# Mutating a minibinder against a bacterial globin domain

The target was a globin domain-containing protein from Bacteria.

Target sequence: MDDRQIKLVQDSWAHVTPLGVKFTREFYNLLFEEHPEVEQLFPDSMVLQEKLLFKMINSAVSCLPSEEVFVRMMSRLGDRHRDFGLSSVHYSFFLHCLMASMKDALADEWTGELESAWREVFKGMSLGMLTAGS

Starting minibinder, 75 residues: RRRRRRDDDDDERRERLLDLYALVFVLMIAMIVYYRAYRRAEREGDGERARRLRRLFERARRLQVALLREASELL

Structure prediction before any mutation:
């Protein structure tokens, strides 16, 4: 990601953070609306899932200015993807729901340029940077 | 000499939380992927594959529950 994309992501994320876990609650609501068969796999209380996903996104955004820290975090995610035999195709439904949730949260501030920047962040979180161009 | 300073303990906690965030996230995806594959194998009548995928799904689910509990204690 270039410096402009990093600034766009960080500025927009600052508008989402006051929602806190309400943002990730809406993500899970959308996930279950689009994929009702998976709702039964989660506990009745989603409080921990919502909190952890929010903290993970916040950590990823906070690391964007430090290339070394960001690459280390993405490498950590990539190693776990390999541990469980996951690849990019397995994440398409998750990425779709995250992008839709971000668009809803940002409303009129959502632009094509911002969408491209957030797509890079969420792809990094889902695949790790190790799958690009290998 | 062993050192147990507050800064060292906070750094270890933060590193563990980052690992837990990554593990819980990936296990959530793995759980869904294994479950869908298991259900597909059932519909296709592949009982041996369905049993293998069910075991993977159940293992991922149990591990996620344990890691969520650990994360809640560190938060």
């Amino acid at each position: 990601m270039d410096d402009r994309q990093i600034k766009l992501v960080q500025d927009s994320w600052a508008h989402v953070t006051p929602l806190g876990v309400k943002f990730t609650r809406e993500f899970y609501n959308l996930l279950f609306e689009e994929h009702p068969e998976v709702e039964q796999l989660f506990p009745d209380s989603m409080v921990l899932q919502e909190k952890l996903l929010f903290k993970m996104i916040n950590s990823a955004v906070s690391c964007l200015p430090s290339e070394e820290v960001f690459v280390r975090m993405m490498s950590r995610l990539g190693d776990r993807h390999r541990d469980f035999g996951l690849s990019s195709v397995h994440y398409s439904f998750f990425l779709h729901c995250l992008m839709a949730s971000m668009k809803d949260a940002l409303a009129d501030e959502w632009t094509g340029e911002l969408e491209s920047a957030w797509r890079e962040v969420f792809k990094g979180m889902s695949l790790g940077m190790l799958t690009a161009g290998s | 000499r062993r050192r147990r300073r507050r800064d060292d303990d906070d750094d270890e906690r933060r590193e563990r939380l980052l690992d837990l965030y990554a593990l819980v996230f990936v296990l959530m995806i793995a759980m869904i992927v294994y479950y869908r594959a298991y259900r597909r194998a059932e519909r296709e009548g592949d009982g041996e594959r369905a049993r293998r995928l069910r075991r993977l799904f159940e293992r991922a689910r149990r591990l996620q529950v344990a890691l969520l509990r650990e994360a809640s204690e560190l938060l």

All structures and outcomes below were computed rather than measured, with each effect judged at the predicted binding interface.

## Candidate 1: F25Y

Phe25, in the binder's first helix, lay against the target's Met56, Tyr91, Phe94 and Ser126. There was reason to expect that F25Y made binding stronger, and this became the working design. Tyrosine kept those neighbors, reached Leu53 and Met125, and hydrogen-bonded to Ser126. The ring probably preserved the hydrophobic fit while its hydroxyl found a polar partner.

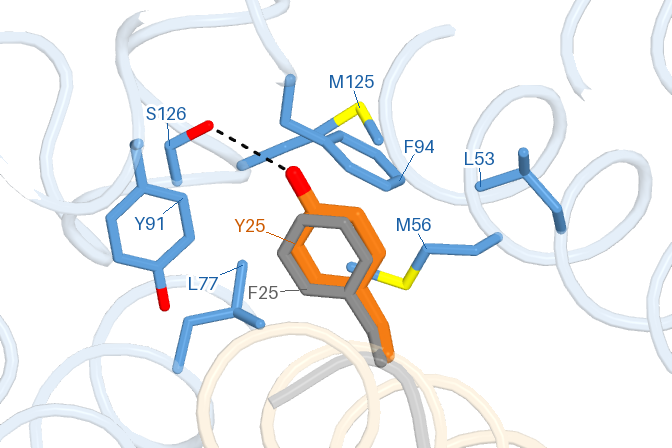
F25Y among target Met56, Tyr91, Phe94 and Ser126, with the old side chain gray, the new one orange and target residues blue. The close-ups each come from a single predicted structure, whose polar contacts are dashed; the text counts only contacts that most of the models share.

## Candidate 2: Y25M

The binder's new Tyr25 touched five largely hydrophobic target side chains and bonded to Ser126. For binding to the target, Y25M was predicted to be detrimental, so tyrosine stayed. Methionine retained only Phe94. A slender, flexible chain apparently could not replace the broad ring or its hydrogen bond.

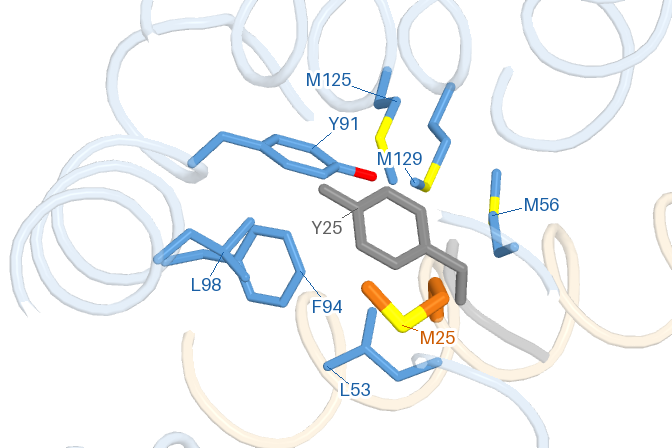
Y25M with target Leu53, Met56, Tyr91, Phe94 and Met125.

## Candidate 3: I29M and L75Y

Binder Ile29 touched the target's Leu86, Tyr91 and Phe94, while Leu75, at the binder's tail, met Lys51. Given I29M and L75Y, the variant was expected to fall far short of the working design in binding. Met29 traded Leu86 for Phe93, and Tyr75 shifted to Lys55. Losing isoleucine's branched shape may have loosened the fit, but the two effects could not be separated.

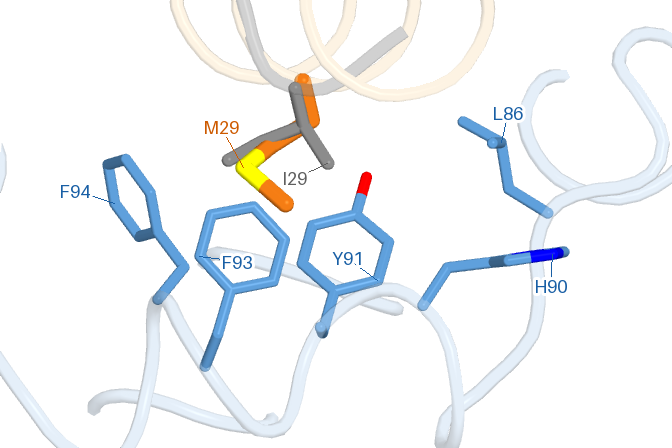
I29M with target Leu86, Tyr91, Phe93 and Phe94.

## Candidate 4: M31W

Met31, in the binder's first helix, rested on the target's Leu41 and Phe42. There was reason to expect that M31W made binding much weaker. Tryptophan touched the same residues, so the contacts alone did not explain the drop. Its rigid bulk may have suited this surface less well than an adaptable methionine.

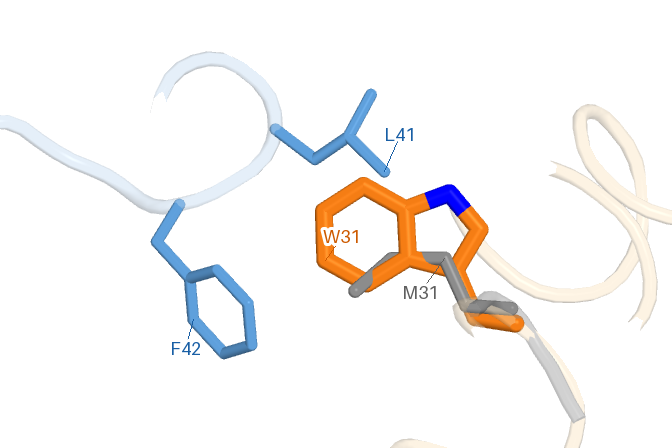
M31W beside target Leu41 and Phe42.

## Candidate 5: Y25F and V33I

Binder Tyr25 supplied the hydrogen bond to target Ser126, and Val33, two turns along the helix, touched Leu86 and His90. For binding, Y25F with V33I was predicted to be strongly detrimental. Phe25 lost that bond and the Met125 contact, while Ile33 kept valine's partners. Undoing the first mutation probably explained some of the loss, leaving the share of V33I uncertain.

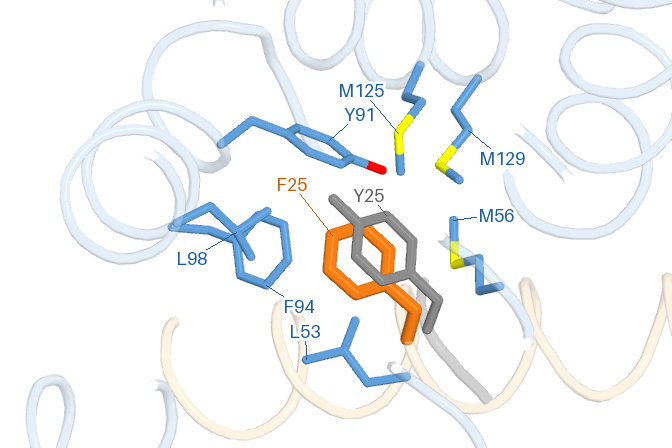
Y25F with target Leu53, Met56, Tyr91, Phe94 and Met125.

## Candidate 6: Y25F and L63F

Leu63, in the binder's second helix, only grazed target Phe84, whereas Tyr25 was well surrounded. Given Y25F and L63F, the variant was expected to bind less well than the working design. Phe63 settled against Phe84, but Phe25 gave up Leu53, Met125 and the hydrogen bond while picking up Met129. Any benefit from the new aromatic contact seemed too small to offset the missing hydroxyl.

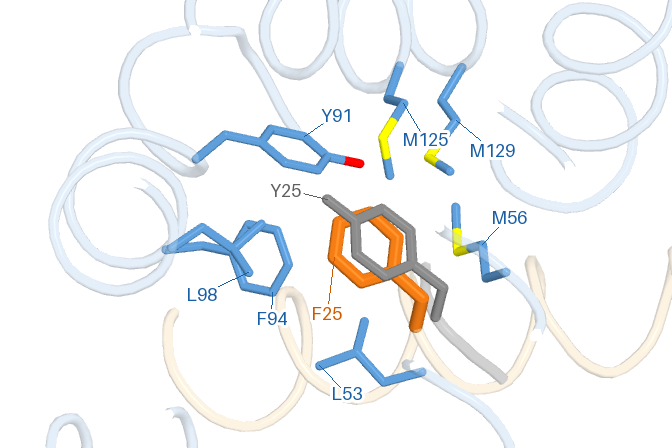
Y25F with target Met56, Tyr91, Phe94 and Met129.

## Candidate 7: I32M

Ile32, in the binder's first helix, nestled among the target's Val38, Phe42 and Phe93. There was reason to expect that I32M made binding neither stronger nor weaker, and isoleucine was retained. Methionine kept these partners and also reached target Leu31 and Phe94. The patch seemed to accept either hydrophobic shape, with the extra reach perhaps offset by the cost of ordering a flexible chain.

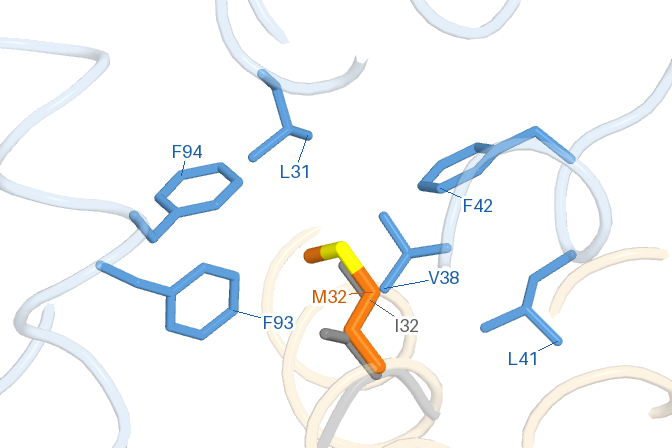
I32M among target Leu31, Val38, Phe42, Phe93 and Phe94.

## Candidate 8: A71K

Ala71, near the end of the binder's second helix, touched target Leu52. For binding, A71K was predicted to be detrimental. Lysine found no stable partner, and binder Leu68 gained Leu52 but lost Gln49. A long, charged chain was probably a poor substitute for a methyl group against a hydrophobic neighbor.

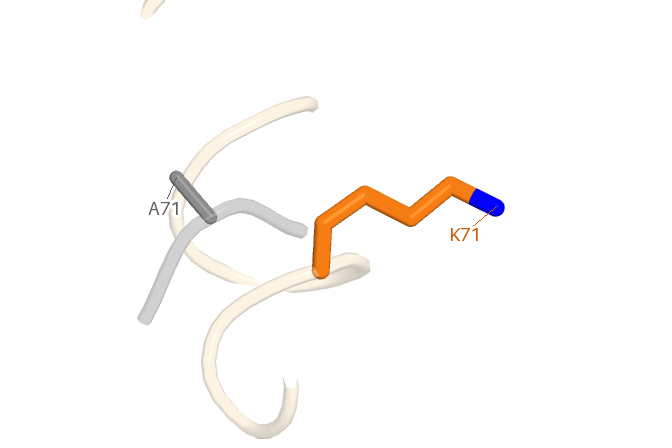
A71K, with the old binder laid onto the new pose and no target residue close enough to draw.

## Candidate 9: E15Q and L23V

In the binder's first helix, Glu15 formed a salt bridge with target Arg76, and Leu23 leaned on Arg80. Given E15Q and L23V, the variant was expected to fall short of the working design in binding. Gln15 merely brushed Arg72 and Arg76, Val23 still met Arg80, and binder Asp19 lost touch with Arg76. Removing a negative charge beside these arginines was a plausible cause, although the shorter valine could also have contributed.

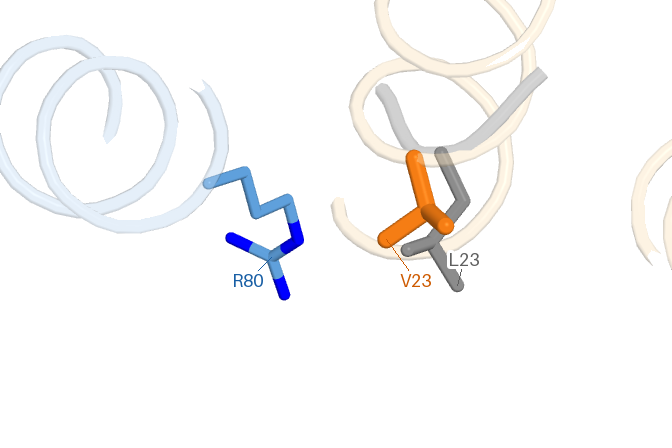
L23V beside target Arg80.

## Candidate 10: Y35K

Tyr35, in the binder's first helix, lay against the target's Glu37 and Leu41 and hydrogen-bonded to Gln40. There was reason to expect that Y35K made binding far weaker. The variant could not be placed reliably on the target, so its contacts were unknown. Lysine might seem a natural partner for Glu37, but the ring and hydroxyl probably mattered more than a complementary charge.

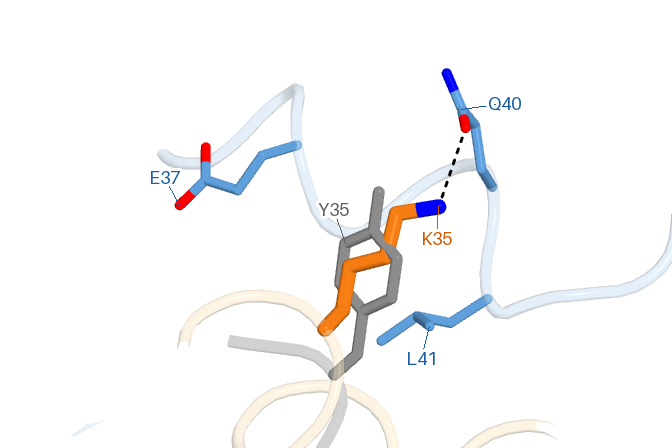
Y35K with target Glu37, Gln40 and Leu41.

## Candidate 11: D8L and L63G

Binder Asp8, early in the first helix, had no lasting target contact, and Leu63 only skimmed Phe84. For binding, D8L with L63G was predicted to be neutral, and neither was adopted. Neither new residue engaged the target steadily. Both positions probably contributed too little to the interface for even these drastic substitutions to register.

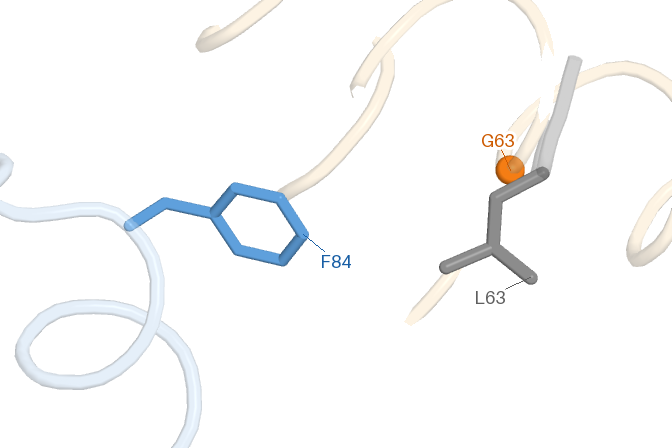
L63G near target Phe84.

## Candidate 12: M31I and I32D

Binder Met31 and Ile32 together covered the target's Val38, Leu41, Phe42 and Phe93. Given M31I and I32D, the variant was expected to bind far less well than the working design. No trustworthy bound arrangement emerged. Burying aspartate's charge in a hydrophobic patch is costly and was the likelier cause, but M31I was not tested alone.

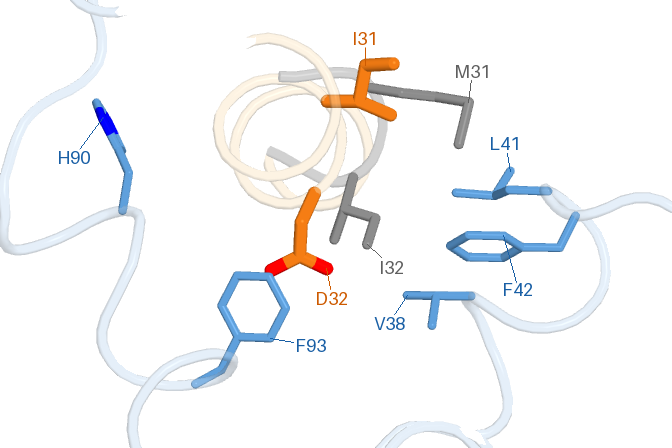
M31I and I32D, with the variant laid onto the earlier design's pose, near target Val38, Leu41, Phe42 and Phe93.

## Candidate 13: M28Y

Met28, in the binder's first helix, sat among the target's aromatic Tyr28, Phe42 and Phe94. There was reason to expect that M28Y made binding much weaker. The new tyrosine kept Phe42 and hydrogen-bonded to Gln49 but left the other two rings, and binder Met31 lost Leu41 and Phe42. The stiff ring apparently did not fit methionine's place and disturbed nearby packing, which a hydrogen bond could not repay.

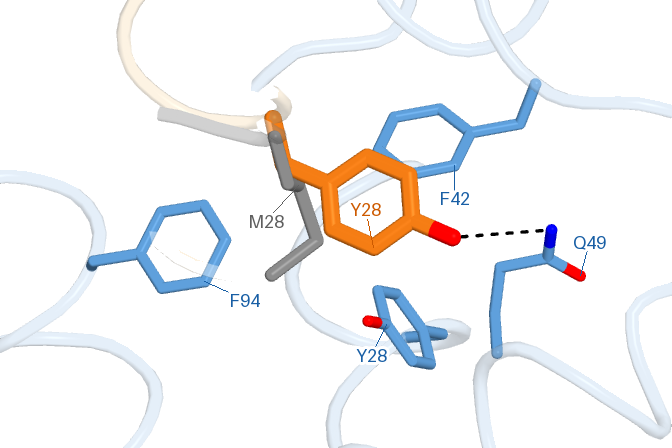
M28Y with target Tyr28, Phe42, Gln49 and Phe94.

## Candidate 14: A22I and R59Y

Ala22, in the binder's first helix, touched only target Leu77, and Arg59, in the second, had no consistent partner. For binding, A22I with R59Y was predicted to be beneficial, and both entered the working design. Ile22 kept Leu77 and reached Met56, Arg76 and Arg80. Binder Tyr25 gained Leu77 and a hydrogen bond to the Met125 backbone, while Tyr59 stayed disengaged. Isoleucine probably filled space that alanine had left empty, although the pairing prevented crediting either mutation alone.

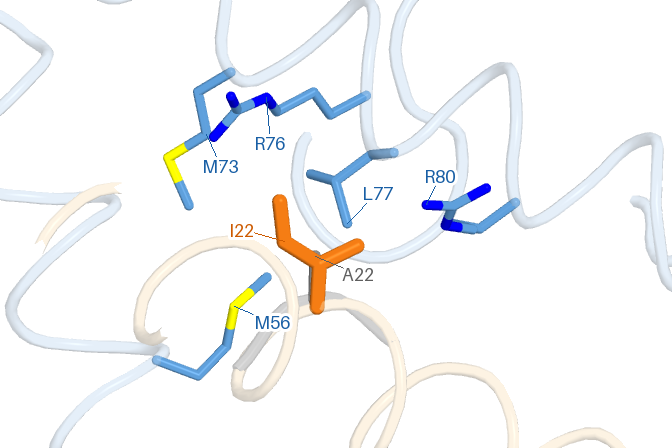
A22I among target Met56, Arg76, Leu77 and Arg80.

## Candidate 15: A71G

Binder Ala71 still offered its methyl group to target Leu52. Given A71G, the variant was expected to fall short of the working design in binding. Glycine made no lasting contact and may also have loosened the helix end. Together with A71K, this suggested that a small nonpolar side chain suited the site.

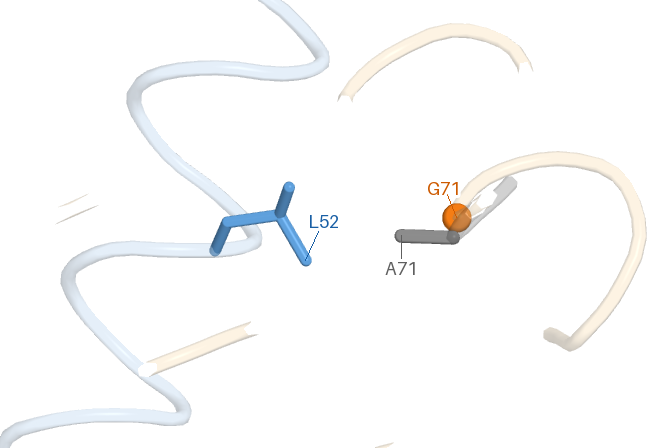
A71G beside target Leu52.

## Candidate 16: L56R and S72A

In the binder's second helix, Leu56 had no persistent target contact, and Ser72 touched Leu48. There was reason to expect that L56R with S72A left binding about the same, so the working design was kept. Arg56 found no partner, and Ala72 still met Leu48. That contact apparently did not need serine's hydroxyl.

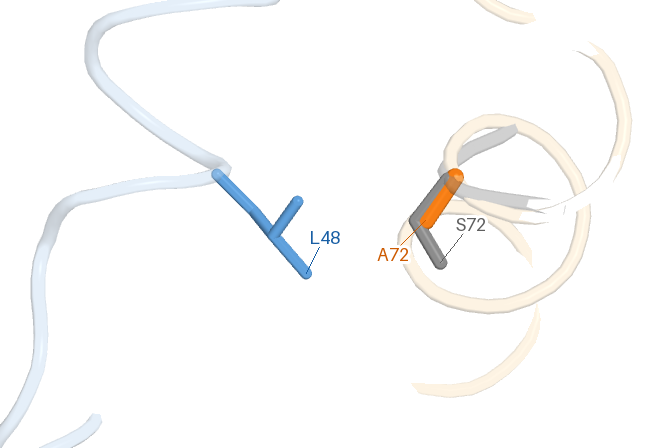
S72A beside target Leu48.

## The final design

Candidate 14 was the best overall, carrying A22I, F25Y and R59Y. Its interface was modelled with confidence, and it was predicted to bind far better than the starting design.

Final sequence: RRRRRRDDDDDERRERLLDLYILVYVLMIAMIVYYRAYRRAEREGDGERARRLRRLFEYARRLQVALLREASELL

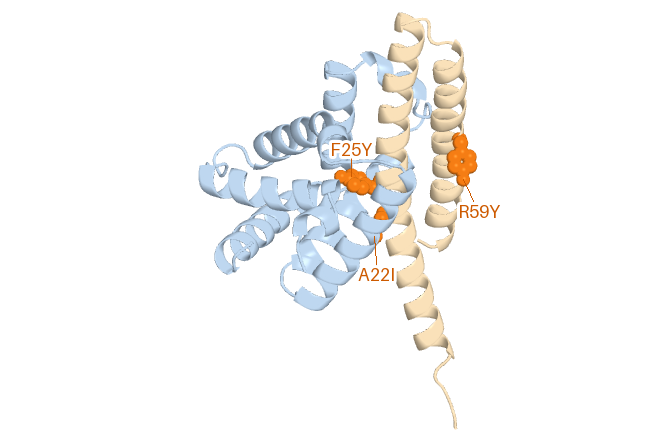
The whole final complex, with the target pale blue, the binder pale orange and side chains that differ from the start as orange spheres.

## What this target wants from a binder

The predictions favored a largely hydrophobic first helix as the main binding surface. Binder position 25 did best with tyrosine, its ring against target Met56, Tyr91 and Phe94 and its hydroxyl able to bond near Met125 and Ser126. Isoleucine at 22 appeared to suit the space beside target Met56 and Leu77. Flexible methionines were favored at binder positions 28 and 31, around target Phe42, while 32 accepted isoleucine or methionine. Ile29 and Val33 were worth keeping, though each was changed only alongside another mutation.

Around this core, the models favored binder Tyr35 against target Gln40 and Leu41, alanine at 71 against Leu52, and probably a negative charge at 15 facing Arg72 and Arg76. Binder positions 8, 56, 63 and 72 looked tolerant in paired mutations.

The predictions argued against bulky rings at 28 or 31, phenylalanine or methionine at 25, lysine at 35 or 71, glycine at 71, and probably a buried charge at 32. Added contacts or hydrogen bonds were no guarantee of improvement, and the favored changes extended the existing packing while leaving its core intact.